# Substitutions in a minibinder against NAT10/TcmA

The target is a helicase domain-containing protein of the eukaryotic RNA cytidine acetyltransferase NAT10/TcmA family.

Target sequence: MTRDQAKALLTFVEAIADKSLRATVTLTAARGRGKSAALGLAMAAAIAYGYSNIFVTSPSPENLKTLFEFVFKGLDALGYEEHLDYDLVQSTNPALNKAIVRINIFRNHRQTVQYIHPEDAHVLGQAELLVIDEAAAIPLPMVRKLMGPAWR

Starting minibinder: PSSSASLLLLSALRAALLAIVRERPGPDTEEIIRRFASFAKEVIKEASDDDDDDDDFKFTDEEFEIFDRFVDEVLRRR

Structure prediction before any mutation:
Amino acid sequence: MTRDQAKALLTFVEAIADKSLRATVTLTAARGRGKSAALGLAMAAAIAYGYSNIFVTSPSPENLKTLFEFVFKGLDALGYEEHLDYDLVQSTNPALNKAIVRINIFRNHRQTVQYIHPEDAHVLGQAELLVIDEAAAIPLPMVRKLMGPAWR
Amino acid sequence: PSSSASLLLLSALRAALLAIVRERPGPDTEEIIRRFASFAKEVIKEASDDDDDDDDFKFTDEEFEIFDRFVDEVLRRR
């Protein structure tokens, strides 16, 4: 149920307010450019705070264009410089129109914001923050698998 | 009442402001803090003006005031 997913997401959001270690956070993304930009800003802020491995998922990496745009614009506003402090990685799949799939950050230590396909839940063991954009468009069993042991 | 997405964003923004002071002590620090705060407020205002019914990332006037207090506190403590 979409409402039950929203409650679980909010519970996880509240949990990370008190922790500096590993956390899994799921957000229901709103439609529209403004909400994606705000989410990107939040992820840039998390990078500045020190989160090392932020994973973002959605039905397709093309859905995250505005989100990734505002991640690196947020980093710019925080004083990061492209090519000195971070690089953008584009998909090599021609069908994805060179969509950004990862931002590698290397100012203080290695950090990433990267897209994963919802089916690739097994890589989330290293995740410190997981963002699920457009969660209502992802089948509930797959969302539960993405949340994994941290969800229990 | 505030949404949990708004509270997450406030918490993340506060943490980012503190990180600027920790990692960028020097003459540029105030400018970076003000630039980031201005950028953040512009982004959130555009998200808050969105016509959809979803309240995620929409700041109330109180939440903007809380953010301004974070900025002032950080500038005072640098």

All structures and binding outcomes below are computed predictions, not measurements.

## L8I and L9I

The predicted consequence of L8I and L9I, in the binder's first helix, is greatly weakened binding. L8 rests on target V13 and I16, whereas I8 only grazes V25. Position 9 moves from target L41 and A42 to A38 and L39, and the whole binder shifts. Isoleucine branches closer to the backbone than leucine, which may disturb the fit.

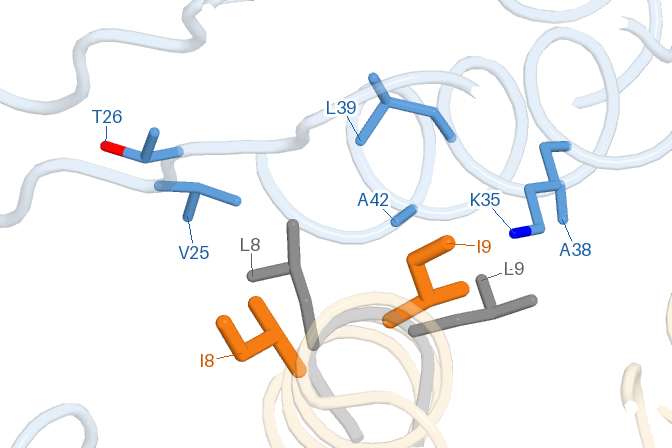
L8I and L9I near target V25, A38 and L39, with the old binder laid onto the new pose; old side chains are gray, new ones orange and target residues blue. Only one of the repeated predictions is pictured each time, with dashes for its possible hydrogen bonds; the description keeps to bonds found in a majority of the models.

## L13V and D50E

Put simply, L13V and D50E make the modelled binder hold far less tightly. The shorter valine in the first helix nearly loses target L41. In the long loop, E50 gains hydrogen bonds to the backbone of target R33 and G34 and a salt bridge to K35, but these bring no net benefit.

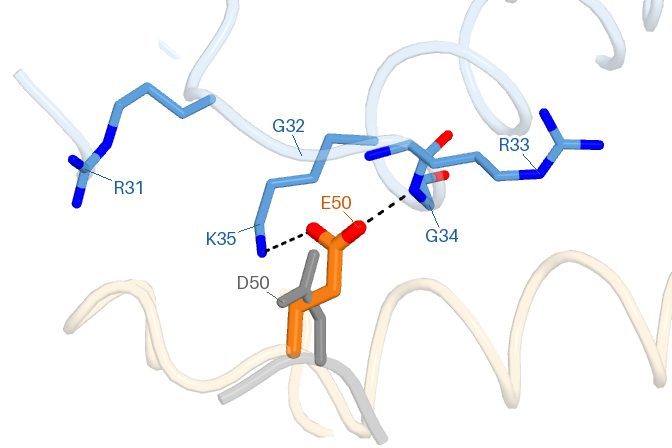
D50E beside target R31 through K35.

## L9Y and F39L

In the L9Y and F39L mutant, the predicted interaction is much weakened. Y9 leaves target L41 and A42 for A38, and the binder shifts. In the second helix, F39 spans target L41, F70, K73, G74 and A77, while the smaller leucine keeps only L41 and K73. Either change could contribute.

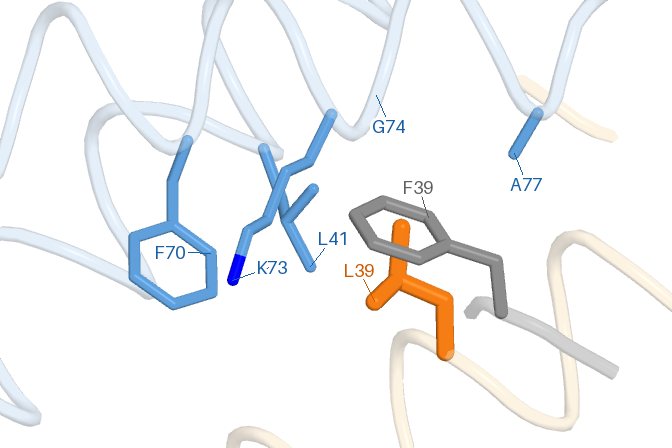
F39L among target L41, F70, K73, G74 and A77.

## A12E and R24N

With A12E and R24N, the modelled complex seems far more loosely bound, and no reliable pose emerges. Binder A12 lies just short of target A42 and A45, a nonpolar surface where a charge is plausibly costly. The second substitution removes the loop arginine that hydrogen-bonds to the backbone of target G79.

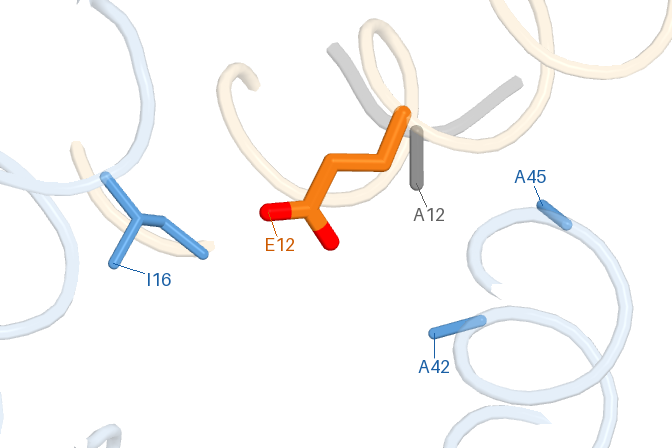
A12E near target I16, A42 and A45, with the mutant laid onto the earlier pose.

## L9V and D56E

Predicted binding after L9V and D56E is far worse than that of the best design so far, still the starting sequence. V9 trades target L41 and A42 for A38, and the binder again shifts. Loop position 56 merely brushes the target with either acid, which suggests that the loss of leucine matters more.

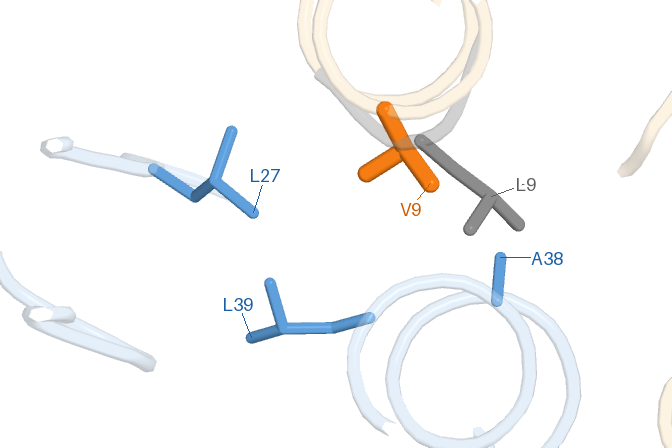
L9V near target L27, A38 and L39, with the old binder laid onto the new pose.

## A5N and A15G

The predicted consequence of A5N and A15G is strengthened binding. A5 has no lasting contact, while N5 lightly meets the target strand at V25, T26 and L27. G15 gives up most of alanine's contact with target Y49. Nearby, binder L8 now packs against target V25, and binder L10 and S11 engage target V13, so the first helix may be better seated. Both substitutions are carried forward.

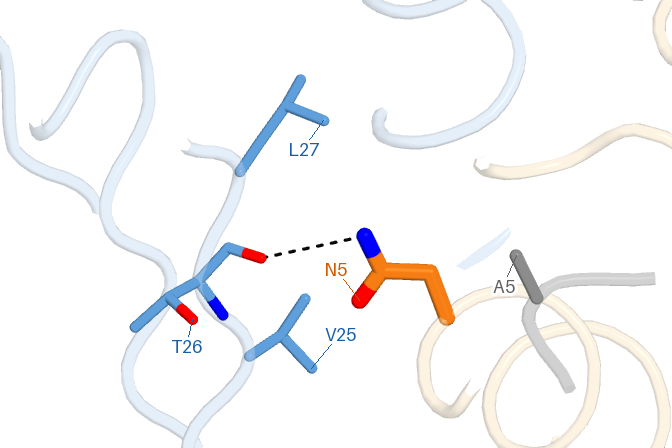
A5N beside target V25, T26 and L27.

## D54E and E63D

Put simply, D54E and E63D make the binder stick less tightly in the prediction. Loop residue D54 forms a salt bridge with target K35 that E54 does not keep, despite its equal charge. In the third helix, D63 loses a faint contact with target L9, and binder I66 also leaves that residue. Side-chain length may matter as well as charge.

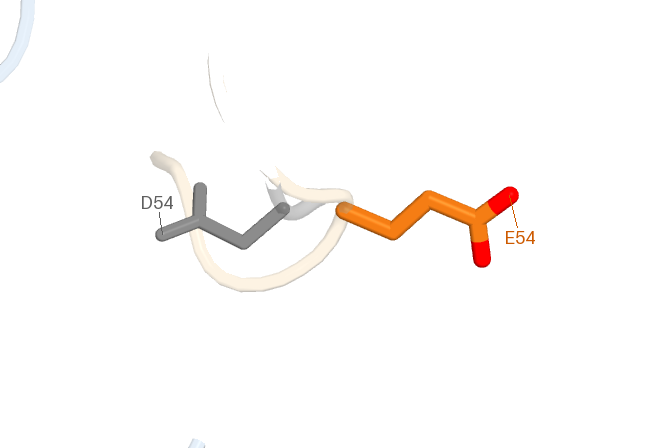
D54E, with the old binder laid onto the new pose and no target residue close enough to draw.

## L13I and F39Y

In the L13I and F39Y mutant, the computed interaction is greatly weakened. I13 scarcely reaches target L41. Y39 keeps target L41, K73 and A77 but loses F70 and G74, perhaps because its hydroxyl is hard to accommodate. Two parts of the nonpolar interface loosen together, so neither substitution can be singled out.

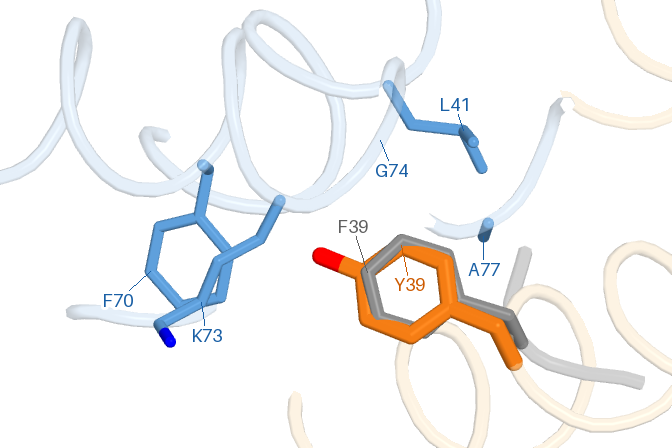
F39Y among target L41, F70, K73, G74 and A77.

## I20V and R24Y

With I20V and R24Y, the modelled complex seems about as tightly bound as the best design so far. V20, late in the first helix, nearly loses target L78. Y24 still lies against target R107, without placing a second positive charge beside it. A loss and a gain may cancel, and neither substitution is kept.

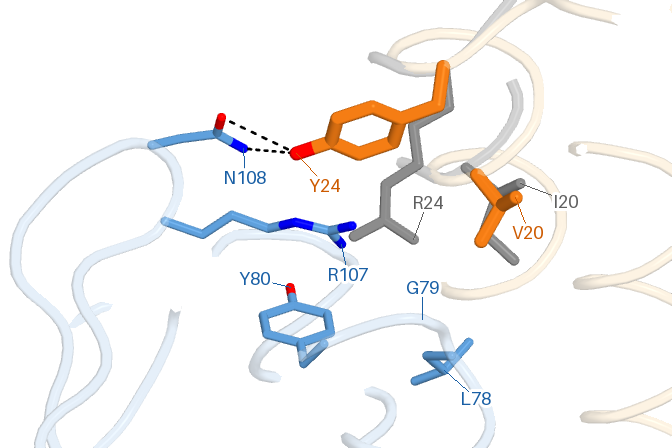
R24Y and I20V near target L78, G79, R107 and N108.

## V43W and I66M

Predicted binding after V43W and I66M is far worse than that of the best design so far, with no dependable pose. V43, in the second helix, fits among target A37, A38, L41 and F70, where tryptophan is probably too large. The accompanying change replaces the third-helix isoleucine that rests on target L9, and its share is unknown.

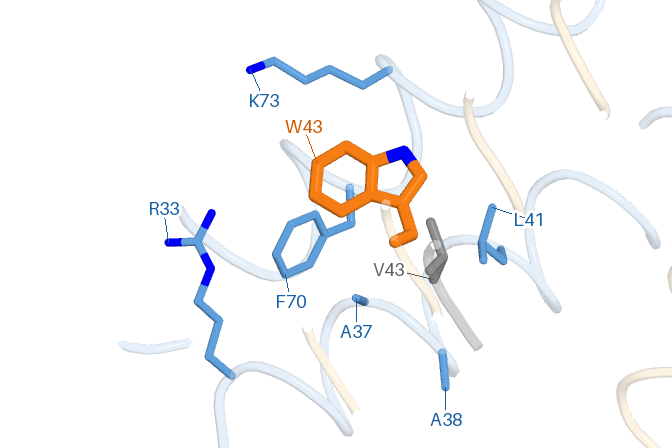
V43W among target A37, A38, L41 and F70.

## L13E and E23D

The predicted consequence of L13E and E23D is severely weakened binding, and the binder's placement becomes uncertain. Glutamate puts a charge where leucine covers target L41, a likely penalty. Aspartate also shortens the first-helix side chain that hydrogen-bonds to target N108.

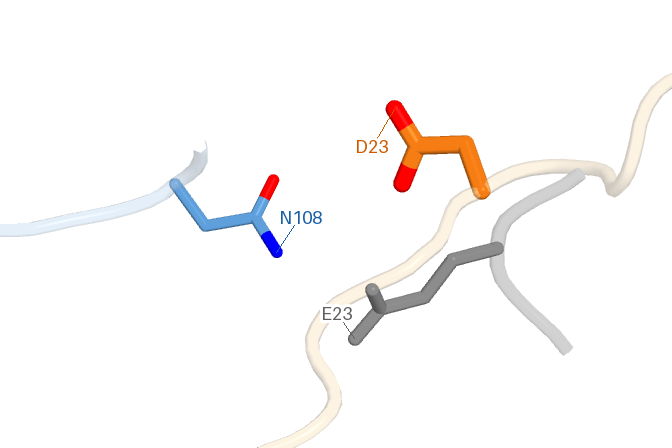
E23D near target N108, with the mutant laid onto the earlier pose.

## L8I and A12L

Put simply, L8I and A12L are predicted to make the binder stick more tightly. Where L8 packs against target V25, I8 reaches I16, V25 and L27. A12 meets only target A45, while L12 extends to A42, A46 and Y51. Binder N5 also settles onto target L27. The first helix appears to fill this nonpolar surface more completely, and both substitutions are carried forward. L8I also belongs to the much weaker first mutant, so its value may depend on its neighbors.

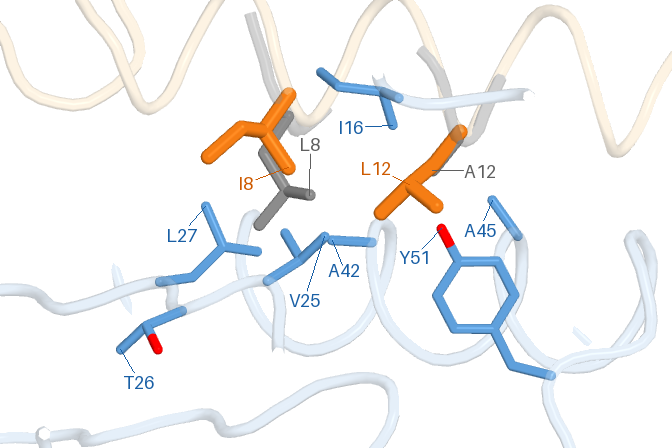
L8I and A12L against target I16, V25, L27, A42 and Y51.

## L7I and E62R

In the L7I and E62R mutant, the predicted interaction is essentially preserved. I7 keeps the first helix's contact with target F12 and adds L9. In the third helix, R62 keeps target M1 but loses Q5. Tolerance of a charge reversal suggests that the acid is not essential here. The best design so far is unchanged.

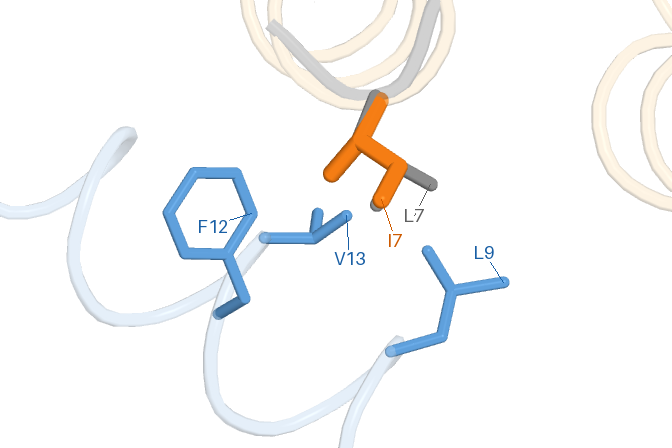
L7I beside target L9, F12 and V13.

## F39L and D50E

With F39L and D50E, the modelled complex seems about as tightly bound, and the pair is not adopted. L39 again loses target F70, G74 and A77, while E50 hydrogen-bonds to the backbone of target R33 and G34. Each substitution appears earlier in a much weaker mutant. They may offset one another here, or the remodelled first helix may make the binder more forgiving.

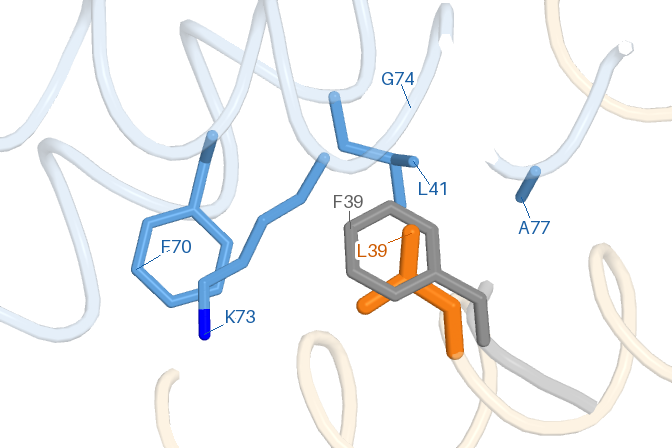
F39L near target L41, F70, K73, G74 and A77.

## L13V and A40S

Predicted binding after L13V and A40S is on par with that of the best design so far, which stays in place. Both V13 and the small second-helix S40 maintain packing against target L41. Valine keeps a contact that it nearly loses in the earlier L13V mutant, so its shorter reach seems acceptable in this setting.

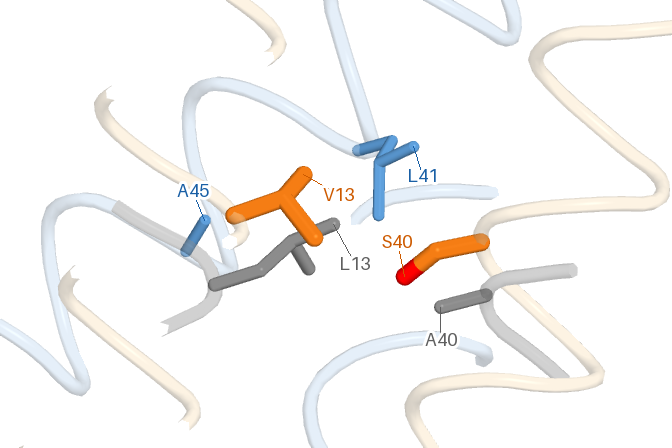
L13V and A40S beside target L41 and A45.

## L9I and A19T

The predicted consequence of L9I and A19T is roughly unchanged binding, and neither is retained. I9 exchanges target L41 and A42 for L27, while T19, further along the first helix, packs more fully against target Y49. Leucine at binder position 9 is thus replaceable here, possibly because L12 now also covers target A42.

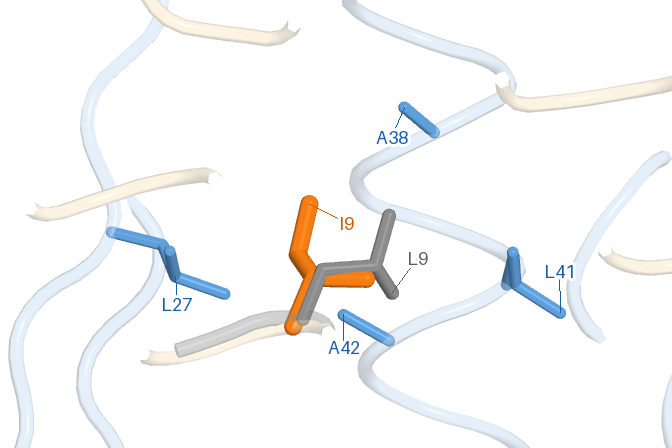
L9I among target L27, A38, L41 and A42.

## R24V and F36I

Put simply, R24V and F36I leave the modelled binder far less tightly attached, with no trustworthy pose. F36, in the second helix, bridges target L41, A77 and L78, a span that isoleucine may be too small to cover. Binder R24 is replaceable by tyrosine in an earlier mutant, which points toward F36I, although valine could itself be unsuitable in the loop.

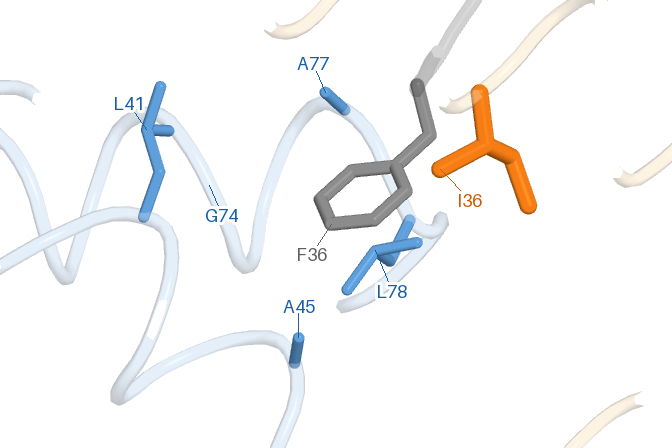
F36I near target L41, A77 and L78.

## L12Y and E23N

In the L12Y and E23N mutant, the predicted interaction is about the same, and the substitutions are not kept. Y12 retains leucine's contacts, adds target A45 and L129, and hydrogen-bonds to target Y51. N23 loses the hydrogen bond to target N108. There is evidently room for a ring at binder position 12, though the pair brings no clear gain.

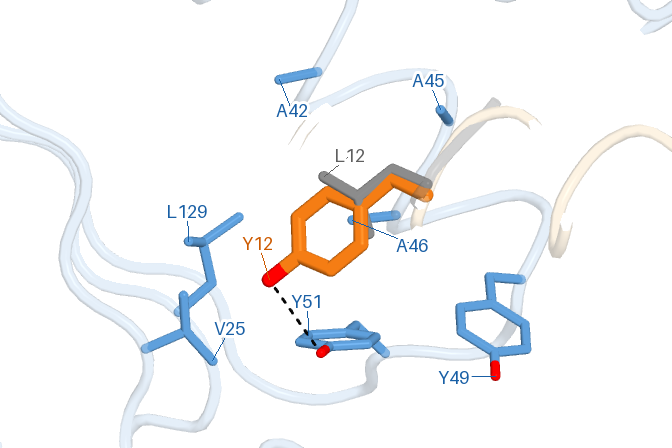
L12Y among target A42, A45, A46, Y51 and L129.

## The resulting design

The best design overall carries A5N, L8I, A12L and A15G, all in the first helix. Its predicted binding is far better than that of the starting sequence, and its interface is modelled with confidence.

Final sequence: PSSSNSLILLSLLRGALLAIVRERPGPDTEEIIRRFASFAKEVIKEASDDDDDDDDFKFTDEEFEIFDRFVDEVLRRR

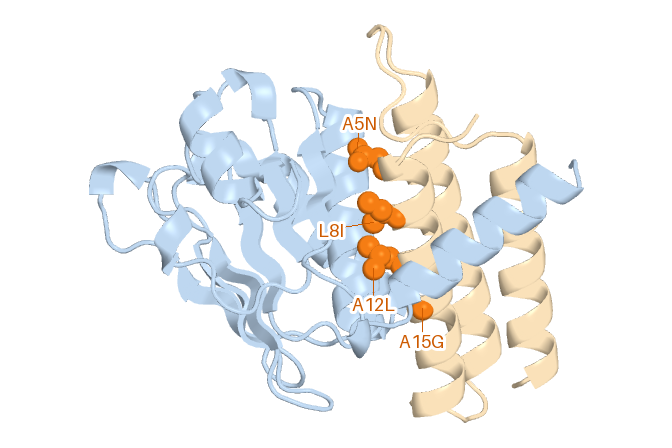
The final complex, with the target pale blue, the binder pale orange and side chains that differ from the start as orange spheres.

## What the target wants from a binder

The predictions favor broad nonpolar coverage by the binder's first two helices. In the first, I8 covers target I16, V25 and L27, and a large residue at position 12, leucine or tyrosine, reaches target A42, A46 and Y51. Binder L9 and L13 pack against target L41, with smaller or branched replacements tolerated only in the later design. In the second helix, the favored arrangement around target L41 is phenylalanine at 36 and 39, a small residue at 40 and a compact valine at 43.

Polar contacts border this core. Binder N5 hydrogen-bonds to the backbone of target T28, binder E23 pairs with target N108, and binder D52 and D54 form salt bridges with target K35.

The predictions argue against charges at binder positions 12 and 13, great bulk at 43, a hydroxyl on the ring at 39, loss of the ring at 36 and a longer acid at 54. Because every mutant contains two substitutions, these preferences are inferences, and several appear to depend on the surrounding sequence.